A helical minibinder against ribosomal protein bS6

The starting design is a helical minibinder of 92 residues that lays its first two helices across the β-strands of its target, the small ribosomal subunit protein bS6 from Dehalococcoidia. All structures and binding effects described here come from computation, not measurement.

Target: MAVESVEGLKRTKKTKDKETKAKEDNKQRDFEMVLIIDPEAEGEKFNTILDNVNKLISGLGGEVSGVEQWGKRKLAYPIKGLTEGNYVLTRLKMEPSMNKELEVKLKISEDVIRHLLIKLTD

Starting design: EEEEERERRLARNLLLAFAIMINEAQEDLENGDFDEDDFDYIEDQFENAIDILAELVAEGDERLRRRFRRLKRMARRLLRALRELIRRRRNQ

From binder helix 1, L10, L14 and A17 cover a nonpolar patch formed by target V34, W70, L116 and I118. Helix 2 adds A49 and I52 to this patch, while its D38, D44, D51 and E55 pair with target K100, K107, R114 and R73, respectively. Each mutant is made from the baseline, the best design up to that point, and compared with it.

Y41L/Q45R is expected to enhance affinity greatly. Leucine still rests against target K100 and E103 but gives up the tyrosine's hydrogen bond to E103. Arginine, replacing a glutamine that only grazed the target, forms a salt bridge with that same glutamate, and the binder shifts. The charge pair is a plausible source of the gain, though neither change is isolated. Both enter the baseline.

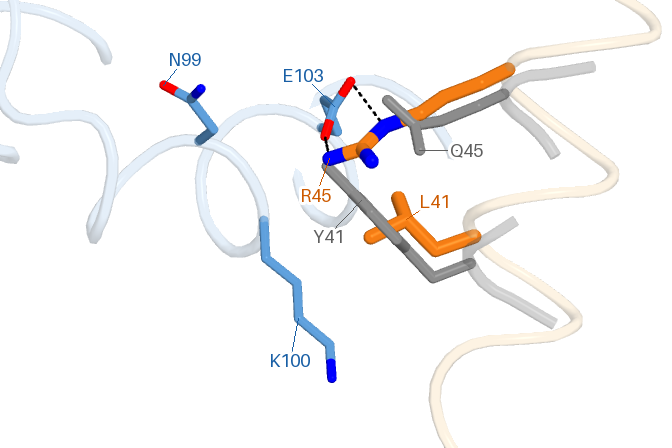
Y41L/Q45R beside target N99, K100 and E103, with old side chains gray, new ones orange and target residues blue. Throughout, dashed lines are the polar contacts of just the one model drawn; the discussion ignores those that don't recur across predictions.

L41F/R45H scores far below the baseline, and no reliable complex is predicted. Histidine is shorter than arginine and mostly neutral, so it would probably lose the bridge to target E103, while phenylalanine adds bulk nearby. Either could be responsible.

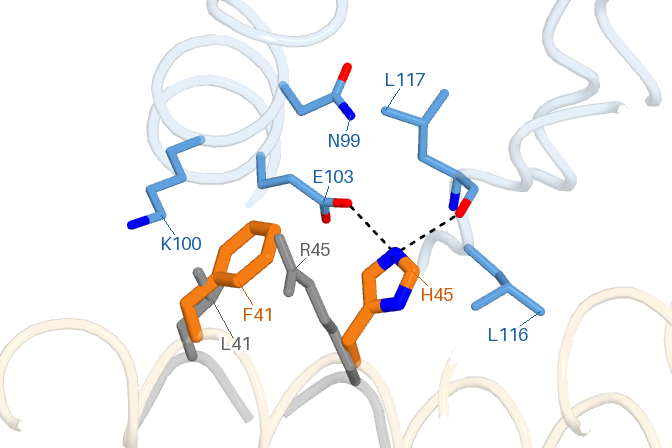
L41F/R45H near target K100, E103 and L116.

With N13Y, computed binding goes down. The asparagine on helix 1 hardly reached the target, whereas tyrosine lies against target I118 and L120. Binder M21 gains contact with target L116, but binder L10 leaves target V34. The added contact at the edge may come at the expense of packing in the center.

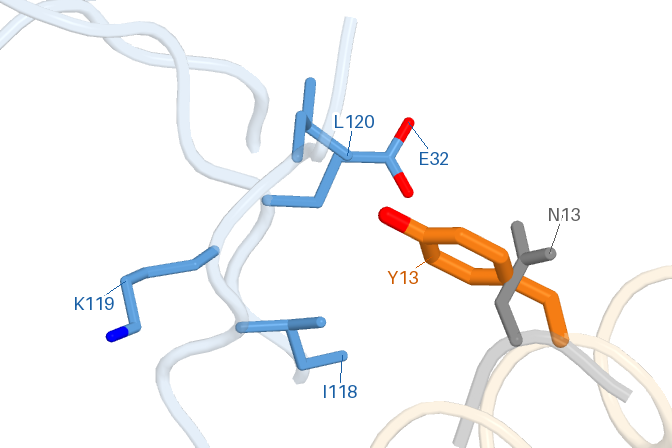
N13Y near target E32, I118 and L120.

R6V/A17M/L41D/A49Q is strongly disfavored by the calculation, which finds no dependable binding mode. The two alanines sat against target I118 and L116, where longer side chains may not fit. Aspartate would bring negative charge near target E103, and valine might not reach target W70 as R6 did. These explanations cannot be separated.

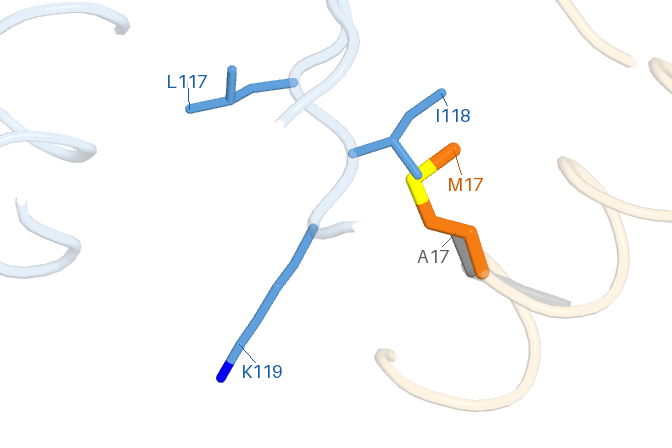
A17M, overlaid on the baseline pose, with target L117, I118 and K119.

L14S/D51E/I52W/E55Q also underperforms by a wide margin in silico, leaving the binder's placement uncertain. Binder L14 and I52 covered target L116 and its nonpolar neighbors; serine would leave a gap there, and tryptophan could crowd the site. The other changes lengthen the acid paired with target R114 and neutralize the one paired with target R73.

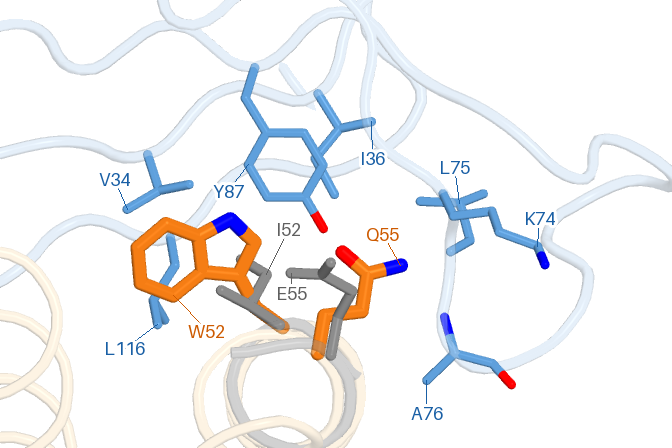
I52W and E55Q, overlaid on the baseline pose, near target V34, I36, L75 and Y87.

L10R is expected to enhance affinity. Leucine touched target V34 and W70; arginine keeps the tryptophan contact and reaches target E68 to form a salt bridge, although it also approaches the like charge of target R73. As the binder shifts, its L14 takes up W70 and its I52 gains a backbone hydrogen bond to target Y87. Arginine seems suited to this border, offering a hydrocarbon stem to the ring and a charged tip to the acid. The change is carried forward.

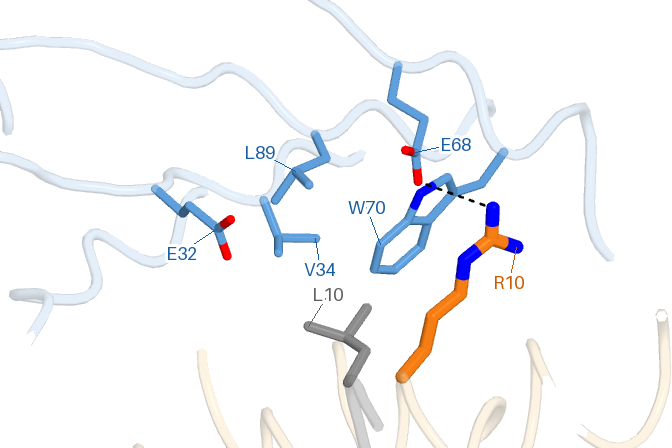
L10R among target V34, E68 and W70.

Computed binding falls sharply with A17G/N48D/A54Y/L56F. Glycine nearly loses target I118, and aspartate trades the hydrogen bond to the backbone of target H115 for a salt bridge with target R114. Tyrosine contacts target A76 instead of Y77, and phenylalanine contacts target W70 and R73 instead of Y87. In the shifted complex, binder L14 loses target V34 and W70, suggesting that the new contacts do not compensate for a loosened center.

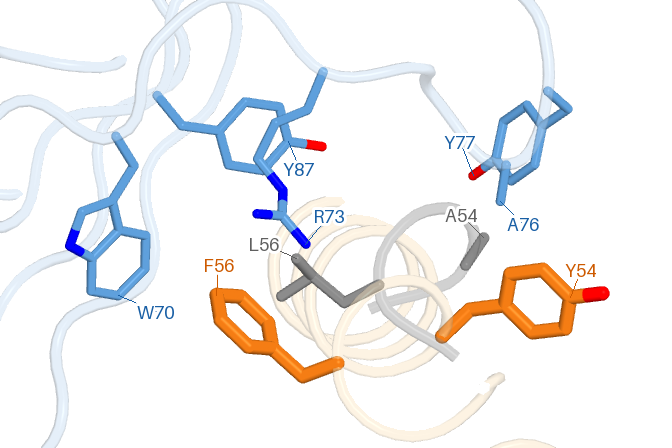
A54Y and L56F near target W70, R73, A76, Y77 and Y87.

N13Y/D37E/E55G/R63E outperforms the baseline in silico. Tyrosine again meets target I118 and now hydrogen-bonds to target E32. Glycine gives up the salt bridge to target R73 but makes a backbone hydrogen bond with it, while binder I52 and L56 settle against target Y87 and R73, perhaps through a closer approach. Positions 37 and 63 make no lasting contact. N13Y alone was disfavored on an earlier baseline, so its effect may depend on context, or the other changes may outweigh it. All four are retained.

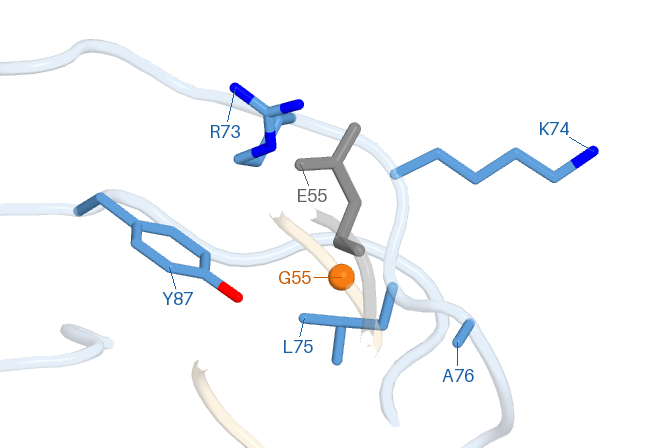
E55G beside target R73, K74, L75 and Y87.

D38S leaves computed binding essentially unchanged. Serine loses the salt bridge to target K100, but the neighboring binder E37 takes it over, which may explain the tolerance. The baseline keeps D38.

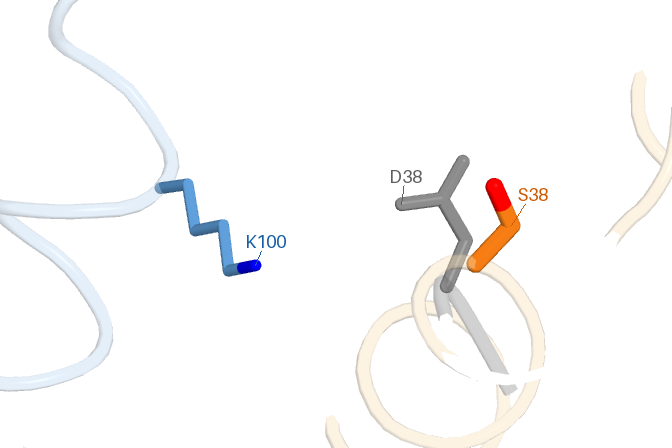
D38S beside target K100.

E24W/A49F/D51F/A54M is expected to reduce affinity greatly. F51 touches a broad stretch of the target, including I36, L75 and I79, but cannot make the aspartate's hydrogen bond to target Y77 or salt bridge to target R114. F49 stays on target L116, M54 moves from target Y77 to A76, and W24 meets target R11. The binder shifts, its A17 and M21 leaving target I118 and L116. Added bulk appears a poor substitute for the original fit.

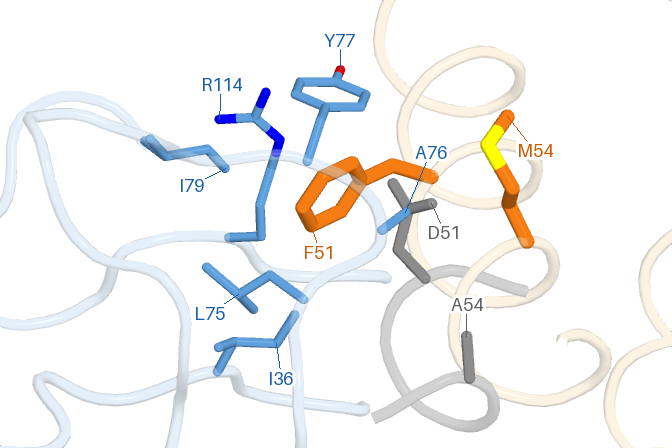
D51F and A54M near target I36, A76, Y77, I79 and R114.

R45Y scores below the baseline. Tyrosine lies against target L116 and hydrogen-bonds to the backbone of target L117, but the bridge to target E103 is gone and the binder moves. This single change supports the inference that a positive charge facing E103 is worth more than those replacement contacts.

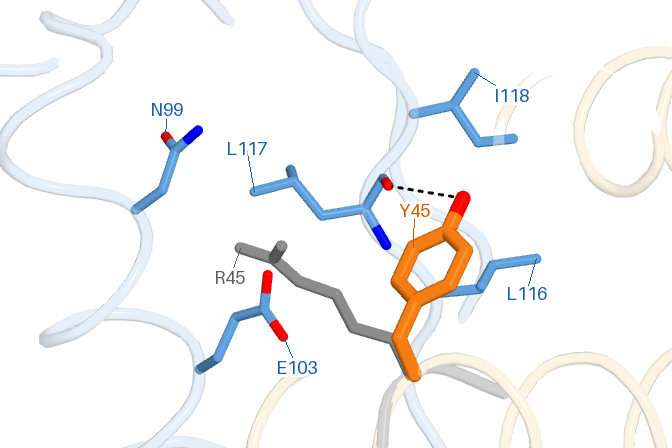
R45Y near target E103, L116 and L117.

The calculation strongly disfavors M21Y/E36W/N48T/G55Y and yields no trustworthy complex. Threonine may be too short to keep the asparagine's hydrogen bond to the backbone of target H115. Tyrosines would add rigid bulk where methionine met target L116 and glycine met target R73. Position 36 had no stable contact to lose.

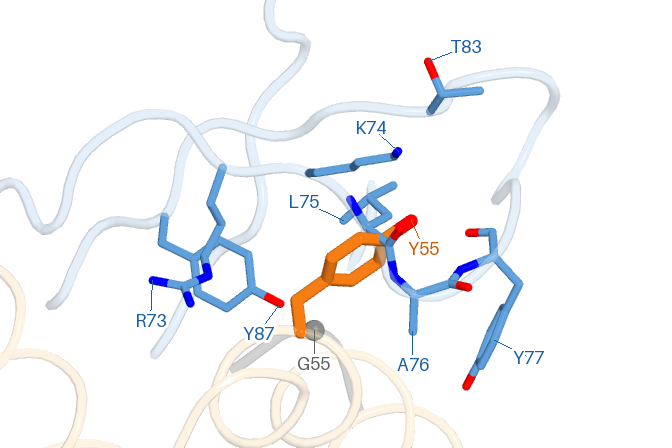
G55Y, overlaid on the baseline pose, near target R73, K74, L75 and Y87.

D38T performs about as well as the baseline in silico. Like serine, threonine lets go of target K100 and binder E37 supplies the salt bridge, so either position seems able to provide the acid. The change is not adopted.

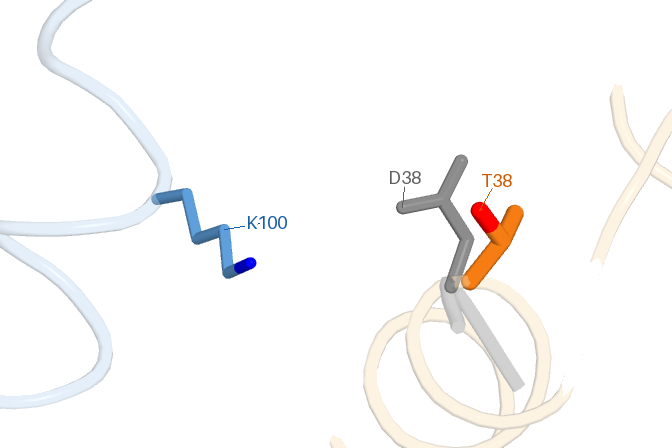
D38T beside target K100.

R10Q/D38G/A49G/I50M is expected to reduce affinity. Glutamine keeps target W70 but loses the salt bridge to target E68. The glycines scarcely reach target K100 and L116 and may weaken helix 2, while position 50 remains marginal to target Y77. Binder G55 also loses its hydrogen bond to target R73. The result fits a useful role for R10 without isolating it.

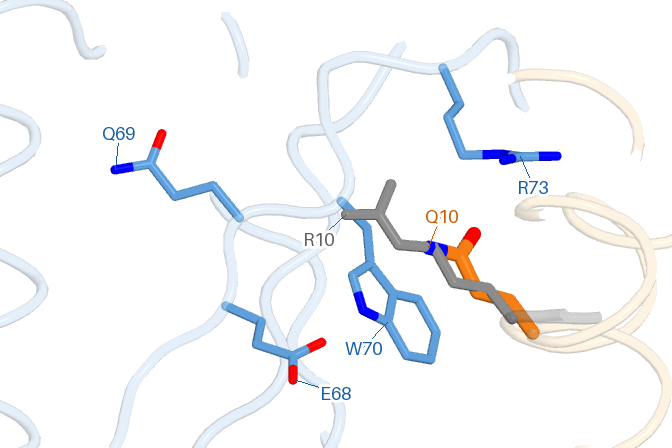
R10Q near target E68, W70 and R73.

E24D/G32D makes no appreciable difference to computed binding. Position 24 loses only a glancing contact with target K119, and position 32, in a binder loop, has no persistent contact in either form. The baseline stands.

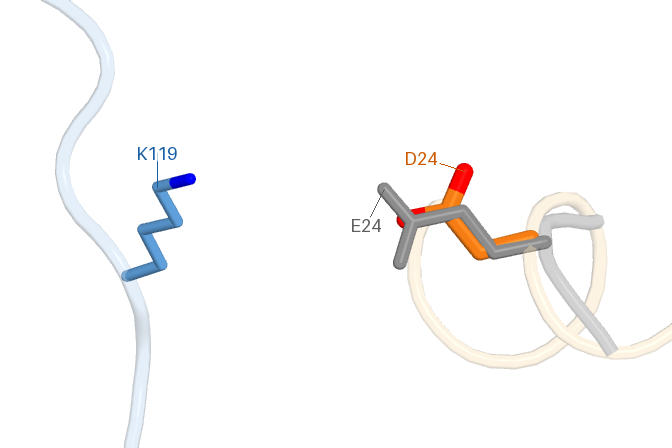
E24D near target K119.

A49V/L56D scores far below the baseline. Valine still contacts target L116, and aspartate replaces leucine's packing on target R73 with a salt bridge. However, binder L14 loses target V34, I52 loses its packing on target Y87, and G55 loses its hydrogen bond to R73, while binder R10 again nears that arginine's charge. Either the branched valine or the new acid could be disturbing the fit.

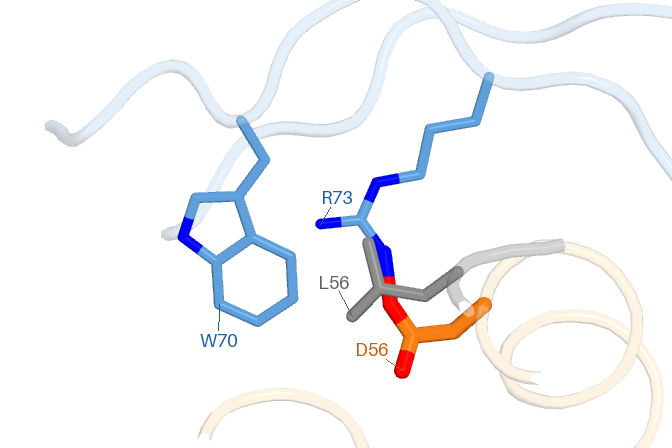
L56D near target W70 and R73.

The best design overall carries L10R/N13Y/D37E/Y41L/Q45R/E55G/R63E. Its interface is predicted with confidence, and it is expected to bind far better than the starting design.

Final design: EEEEERERRRARYLLLAFAIMINEAQEDLENGDFDEEDFDLIEDRFENAIDILAGLVAEGDEELRRRFRRLKRMARRLLRALRELIRRRRNQ

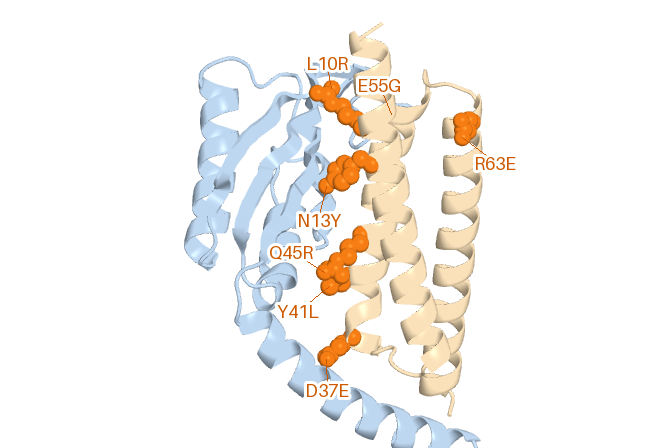
The final complex, with the target pale blue, the binder pale orange and side chains that differ from the start as orange spheres.

The predictions favor a closely fitted nonpolar center over target V34, I36, W70, L116 and I118, supplied by binder L14, M21 and I52, with small alanines at 17 and 49. Around it they favor matched polar groups: binder arginines at 10 and 45 for target E68 and E103, D51 for target Y77 and R114, and N48 for the backbone of target H115. An acid at binder 37 or 38 serves target K100, and binder D44 pairs with target K107. The best model also sets binder L41 against target K100, Y13 beside target E32, and G55 and L56 against target R73, though their individual benefits are unproven.

The calculations argue against removing the charge at binder position 45 and, on the evidence of combined changes, against enlarging or hollowing out the central side chains. A new salt bridge or a larger ring is not favored when existing packing and hydrogen bonds are lost with it.